Designing a nanobody against an F5/8 type C domain-containing protein

The target is an F5/8 type C domain-containing protein from Halobacteria: MTRSVHTDEKTVDVTQSGVIDGTELEISKQELVALRTTENDAVTGDPEITLQASIDGTNWMDVATATGLELEILKEVPDPKVRATVSATASAGTLTLWISAL

The starting nanobody, numbered sequentially along its chain, is: QVQLVESGGGLVQAGGSLRLSCTASGRGISTFLMAWFRQAPGKEREFLATVLWRGGTTYYMDSVKGRFTISRDKGKNTVYLQMDSLKPEDTAVYYCTAEVDETPGRFYWGQGTQVTVSS

Here is the predicted structure of the unmutated complex.
């Protein structure tokens, strides 16, 4: 039986770069991963969100990157772990972010 | 809170076609994605295809790529699966699922529609 897994809703401060706390997700091999955002507090600038994947939880590779305020990433990920990062910052604002796998 | 109703299943000869429909209903929902799965007797449920709702991006598993087409009608909140060149091994119960903006991470499931492909 295929079961979905997901992160809780996250408010992301897009003025801070780096790993977004609470977005690491354990997935099964070859799962389809969806990441999405919506604008929460008004954003000034063009933030960039990167989906990362890892086999071991220590070494992470970028697998998809998107810019904008209402992002939708859909990516097949063969590795067992994913997470999100802010890879380019904005000067103000927050996004709401979710990751799910199916 | 979100209800999914599949339709369009039935009996068809090998080489034939069917079009499945699934309508999502619920007050004030905003669909994020819809997807199709199937389950044959004695097998695990198998993902087939998905569509992201706003932009229309699609993804297909290799086993159905080229034969099945997922599409959506945003005005009717309905996803379709056009199934062409059907084979007996496509016989299964077909399920639609949806994720909506209001409950991120939660997938709602229909009760399924039977597709039977005879040789």
């Amino acid at each position: 039986m295929t079961r979905s897994v997901h992160t809780d809703e996250k408010t992301v401060d897009v003025t801070q770069s780096g790993v977004i706390d609470g977005t690491e997700l354990e997935i099964s091999k070859q799962e389809l991963v969806a990441l999405r955002t919506t604008e929460n507090d008004a954003v000034t600038g063009d933030p960039e969100i990167t989906l990362q994947a890892s086999i071991d939880g220590t070494n992470w590779m970028d697998v998809a990157t998107a810019t904008g305020l209402e992002l939708e990433i859909l990516k097949e990920v063969p590795d067992p772990k994913v997470r999100a990062t802010v890879s380019a910052t904005a000067s103000a604002g927050t996004l709401t972010l979710w990751i799910s796998a199916l | 809170q979100v209800q999914l109703v599949e339709s369009g299943g039935g009996l068809v000869q090998a080489g034939g076609s069917l079009r499945l429909s699934c309508t999502a209903s619920g007050r004030g929902i905003s669909t994020f994605l819809m997807a199709w799965f199937r389950q044959a007797p004695g097998k695990e449920r198998e993902f087939l295809a998905t569509v992201l709702w706003r932009g229309g991006t699609t993804y297909y598993m290799d086993s159905v790529k080229g034969r099945f087409t997922i599409s959506r009608d945003k005005g009717k909140n309905t996803v379709y699966l056009q199934m062409d060149s059907l084979k007996p091994e496509d016989t299964a119960v077909y399920y639609c699922t949806a994720e909506v903006d209001e409950t991120p991470g939660r997938f709602y499931w229909g009760q399924g529609t039977q597709v039977t492909v005879s040789s």

All structures and binding outcomes here come from computer prediction, not from measurement.

Q: The starting nanobody is the initial reference. It has no reliable pose on the target, so its Y59, in CDR2, has no known partners. What does Y59K do?

A: Predicted binding is about the same, and the reference stays. The pose is still uncertain, so the design says little about what this position needs.

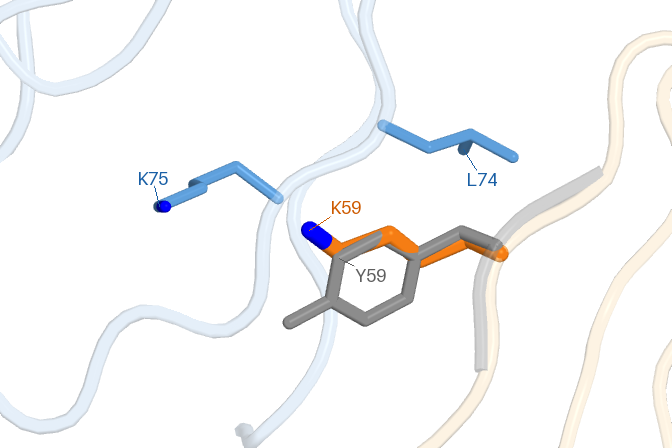
Y59K near target L74 and K75, with the old binder laid onto the new pose; in the close-ups the old side chain is gray, the new one orange and target residues blue. Throughout, dashed lines are the polar contacts of just the one model drawn; the text follows the consensus of the predictions, so the two can differ.

Q: Neither L33 in CDR1 nor G55 in CDR2 has contacts that can be assigned. How does L33P+G55R fare?

A: It is inferior by the score and is dropped. No trustworthy pose emerges, so there are no contacts to explain the decline or to show which change is responsible.

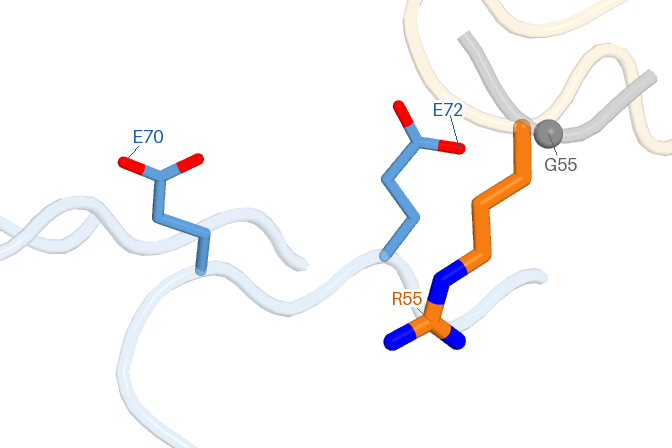
G55R, shown with target E70 and E72.

Q: The binder's T50 in CDR2 and P104 in CDR3 likewise have no established partners. What comes of T50S+P104M?

A: Predicted affinity is essentially unchanged, and the starting design remains the reference. Trimming one side chain and replacing the proline leaves the placement as uncertain as before.

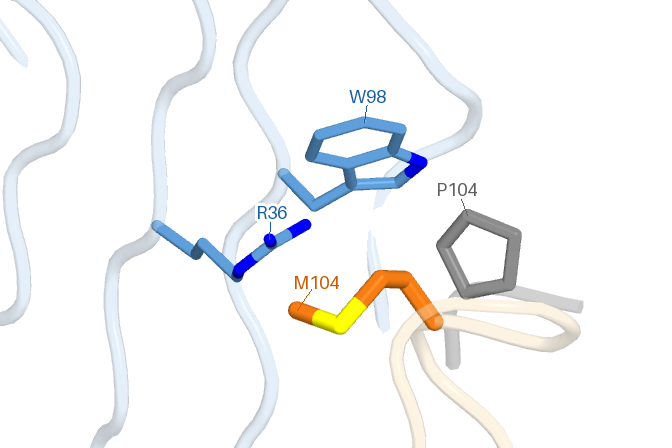
P104M, shown with target R36 and W98.

Q: G105, in CDR3, has no side chain and no assignable contacts. What happens with G105I?

A: Predicted affinity increases greatly, and this design becomes the reference. The binder now takes a definite pose, in which I105 lies against target H6 and W98 and makes a backbone hydrogen bond to H6. Isoleucine probably supplies a nonpolar surface for these two rings, and it may also steady the loop, since it restricts the backbone far more than glycine does.

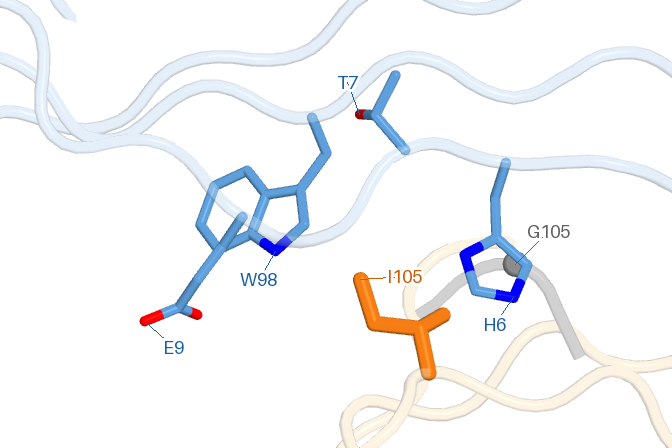
G105I with target H6, T7, E9 and W98, the old binder laid onto the new pose.

Q: In the reference, F32 of CDR1 rests against target R36 and W98, while T57 of CDR2 hydrogen-bonds to target E72. What is the effect of F32W+T57H?

A: Predicted binding is much weaker, so the reference is kept. The pose becomes unreliable again. Both new side chains are larger than the old ones and may crowd the interface, but their effects cannot be separated.

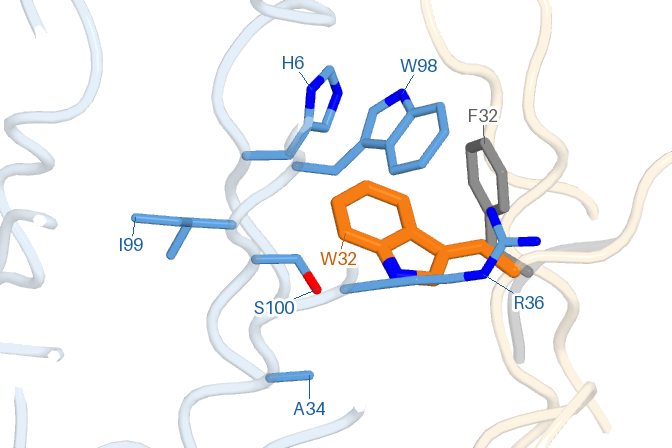
F32W, shown with target H6, A34, R36, W98, I99 and S100.

Q: The binder's G55 makes a backbone hydrogen bond to target E72, and T103 in CDR3 has no lasting contact with the target. How does G55R+T103P compare?

A: It is superior by the score and becomes the reference. R55 lies along target E72 and hydrogen-bonds to the backbone of target E70, while P103 still has no steady partner. In the framework, F37 gains contact with target L102, and E44 meets target K29 in a salt bridge. The binder gives up contacts from F32 to target R36 and from T50 to target L74, along with a hydrogen bond from R54 to the backbone of target T37.

Arginine plausibly suits this acidic patch, and proline may stiffen CDR3, but neither can be credited alone. G55R also appeared in an inferior design earlier, though with L33P and without I105.

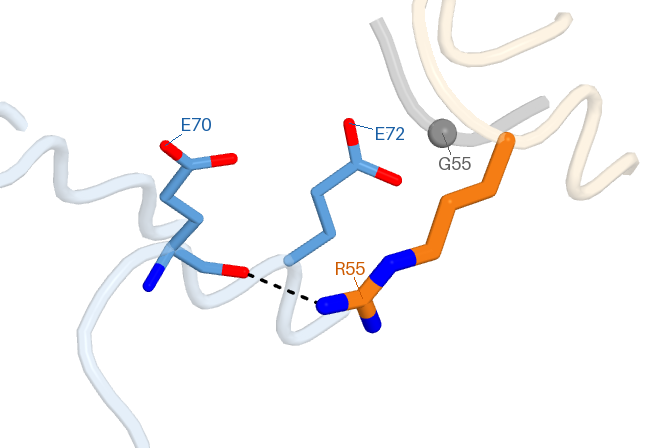
G55R, shown with target E70 and E72.

Q: F107, in CDR3, sits against target S4, H6, S100 and L102. What does F107L do?

A: Predicted affinity decreases sharply, and the change is discarded. L107 still reaches target S4 and L102, but not H6 or S100. The binder's F32 shifts from target W98 to A34 and R36, and E44 loses its contact and salt bridge with target K29. Leucine is also hydrophobic, so the site probably needs the breadth of a flat ring to span these target strands and the adjoining loop.

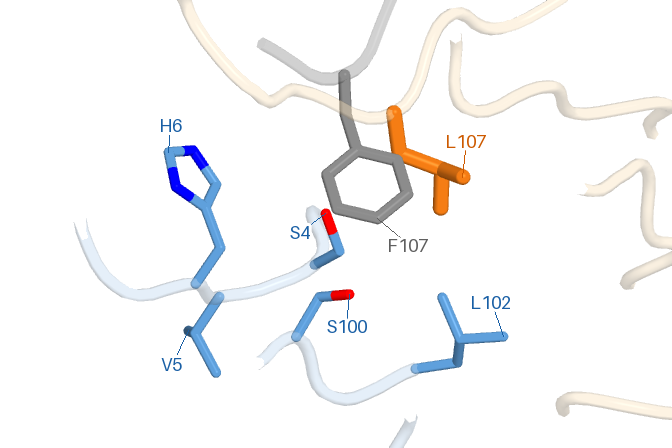
F107L, shown with target S4, V5, H6, S100 and L102.

Q: The binder's L33 touches target L102, which F107 also contacts along with target S4, H6 and S100. What follows from L33N+F107Y?

A: Predicted binding is far weaker, and the reference holds. The design has no dependable pose. Both changes put polar groups near a nonpolar target leucine, where they may be buried without hydrogen-bond partners. Either change could account for the loss.

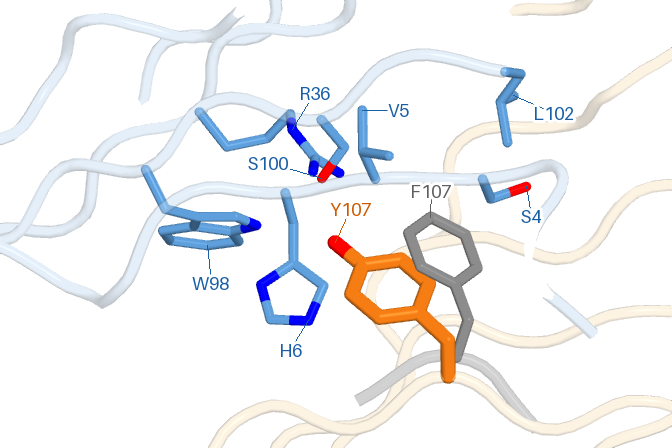
F107Y with target S4, V5, H6, R36, W98, S100 and L102, the variant laid onto the earlier design's pose.

Q: The binder's F32 contacts target W98 in the current reference. How does F32N fare?

A: Predicted affinity increases by a large margin, making this the new reference. N32 keeps the contact with W98, and the other differences appear in CDR2. There R55 gains packing against target E70, T57 forms its hydrogen bond to target E72, and Y59 gains contact with target L74, while R54 loses a hydrogen bond to the backbone of target E70.

The contact at position 32 does not itself explain the gain. A smaller side chain may let the whole binder settle more closely, which would also fit the poor result of the design containing F32W.

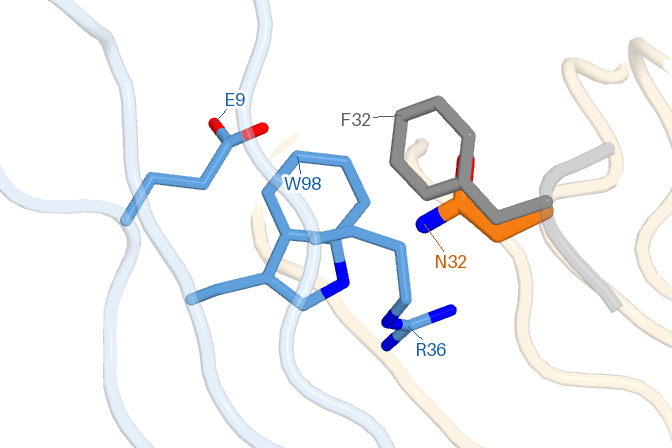
F32N, shown with target E9, R36 and W98.

Q: The binder's Y59 now lies against target L32, L74 and E76 and hydrogen-bonds to E76. What happens with Y59N?

A: The design is far inferior by the score and is set aside. It can no longer be placed with confidence. Asparagine can form hydrogen bonds, but it probably lacks both the reach to meet the glutamate and the surface to cover the leucines.

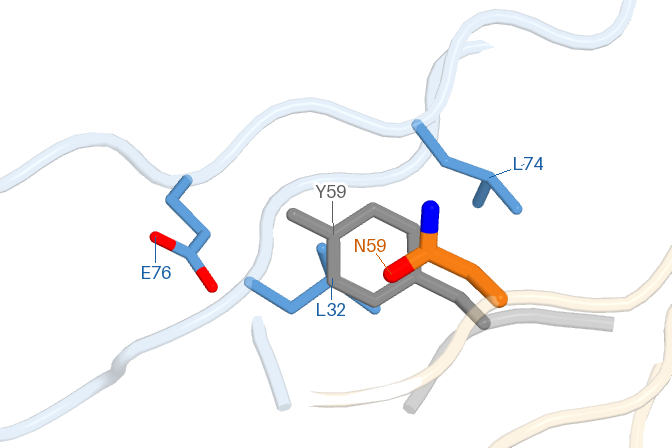
Y59N, shown with target L32, L74 and E76.

Q: L52 in CDR2 rests on target E72 and L74. E99 in CDR3 forms a salt bridge with target R36 and hydrogen bonds to target W98 and S100. What is the result of L52V+E99W?

A: Predicted affinity decreases steeply, so neither change is kept. No reliable pose remains. Tryptophan cannot reproduce the glutamate's charged network and adds considerable bulk, while valine has less reach than leucine. The first looks more disruptive, but this pair does not establish that.

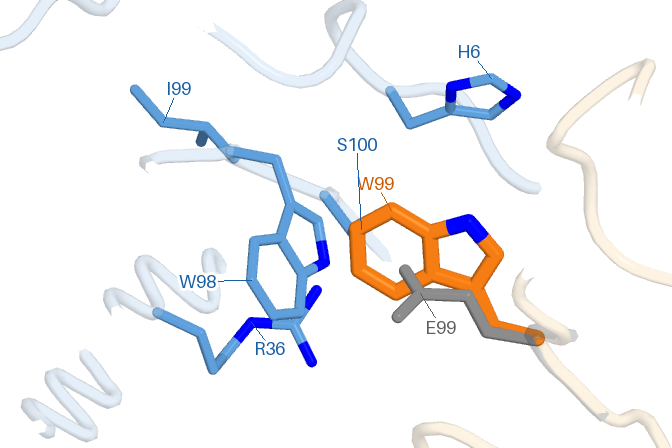
E99W with target H6, R36, W98, I99 and S100, the variant laid onto the earlier design's pose.

Q: The binder's T57 hydrogen-bonds to target E72. What does T57D do?

A: Predicted binding becomes much weaker, and the reference stands. D57 has no steady contact with the target. The binder's R54 gains a salt bridge with target E72, but R55 stops packing against target E70 and E72, and framework Y95 loses target M1. A charged aspartate cannot donate the hydrogen bond that threonine does, and it probably repels the glutamate as well.

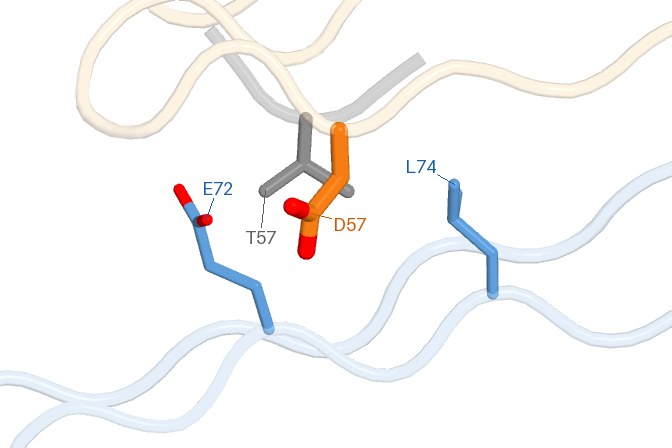
T57D, shown with target E72 and L74.

Q: Starting again from T57 and its hydrogen bond to target E72, how does T57N compare?

A: It is far inferior by the score and is not carried forward. The pose is lost to uncertainty. Asparagine is neutral and can donate hydrogen bonds, so charge alone cannot explain the results at this position. Threonine's short, branched shape and the placement of its hydroxyl probably matter too.

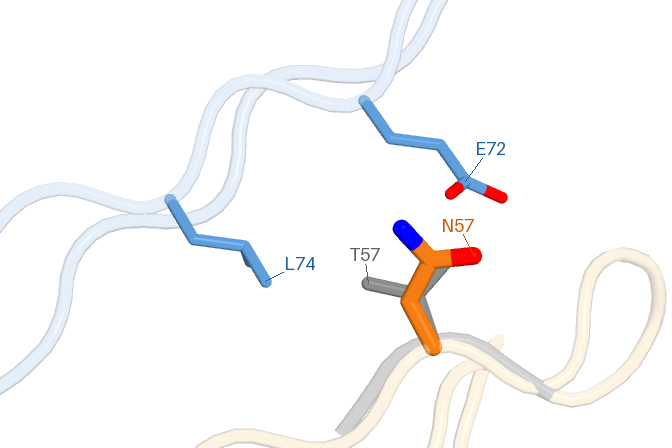
T57N with target E72 and L74, the variant laid onto the earlier design's pose.

Q: D101, in CDR3, sits close to target E9, which is also negatively charged. What comes of D101H?

A: Predicted affinity is about level, so the reference keeps D101. H101 touches target E9 and hydrogen-bonds to it. The local chemistry looks more favorable, and the contacts do not explain why the result stays flat. Water may already screen the two acids beside this target loop.

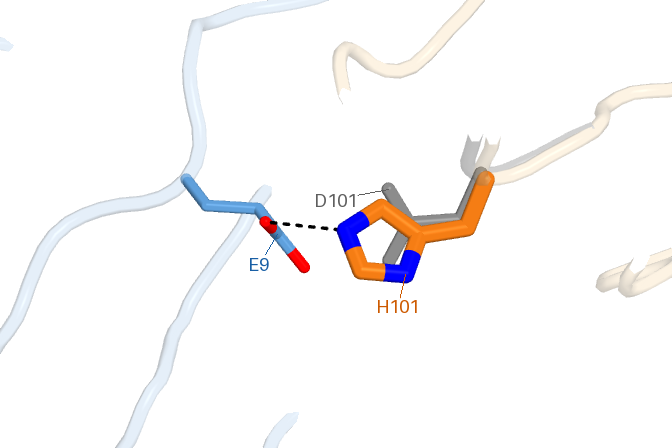
D101H, shown with target E9.

Q: The binder's Y59 contacts target L32, L74 and E76, and its F107 contacts target S4, H6, S100 and L102. What is the effect of Y59V+F107E?

A: Predicted binding is far weaker, and the pair is dropped. The design has no credible pose. Valine removes a ring and its hydroxyl, while glutamate puts a charge where a nonpolar ring sat. Both positions have proved sensitive to single changes, so both may contribute.

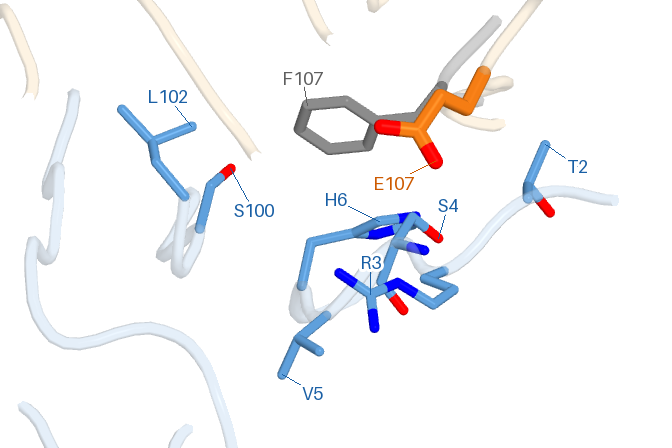
F107E, shown with target T2, R3, S4, V5, H6, S100 and L102.

Q: Y59K made little difference in the starting design. What does it do in the reference, where Y59 lies against target L32, L74 and E76 and hydrogen-bonds to E76?

A: Predicted affinity decreases greatly, and Y59 is retained. K59 still touches target L32 and E76, but it loses L74 and the hydrogen bond, and no salt bridge takes their place. The binder also loses contacts from R55 to target E70 and from Y95 to target M1. A flexible lysine apparently cannot stand in for the ring, even beside an opposite charge. The same change was probably harmless earlier because there was no settled interface to disturb.

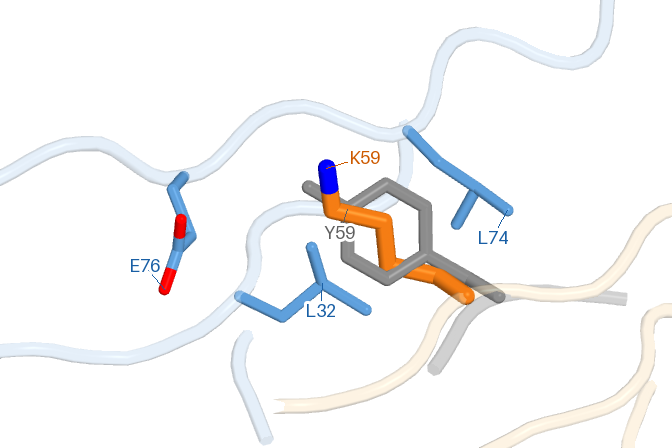
Y59K, shown with target L32, L74 and E76.

The best design overall carries F32N+G55R+T103P+G105I. It is far superior to the start by the score and has a confidently predicted interface. Its sequence is: QVQLVESGGGLVQAGGSLRLSCTASGRGISTNLMAWFRQAPGKEREFLATVLWRRGTTYYMDSVKGRFTISRDKGKNTVYLQMDSLKPEDTAVYYCTAEVDEPPIRFYWGQGTQVTVSS

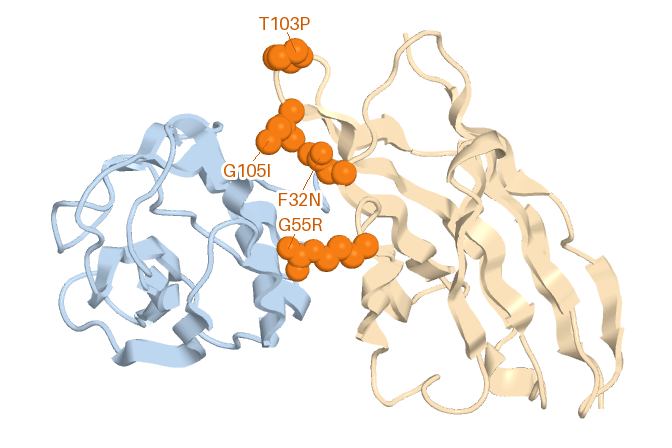
The whole final complex, with the target pale blue, the binder pale orange and the side chains that differ from the start as orange spheres.

The predictions favor a binder whose CDR3 covers the target surface around H6, W98, S100 and L102. That calls for a nonpolar side chain such as isoleucine at binder position 105 and the phenylalanine ring at 107. At 32, beside target W98, the smaller asparagine is preferred to phenylalanine. The binder's E99 pairs with target R36, and its L33, F37, F47 and T50 gather around target L102, though none of these was changed on its own.

In CDR2, the predictions favor tyrosine at 59 to span target L32, L74 and E76, and threonine at 57 to hydrogen-bond to target E72. Arginine at 55 fits beside target E70 and E72, although its benefit was seen only together with P103. Binder position 101 accepts either aspartate or histidine.

The changes to avoid, by these predictions, are asparagine or lysine at 59, aspartate or asparagine at 57, and leucine at 107. Tryptophan at 32 or 99 and polar groups near target L102 are also suspect, but they were seen only in pairs of changes. Where this interface is sensitive, it appears to depend on side-chain shape as well as on charge or polarity.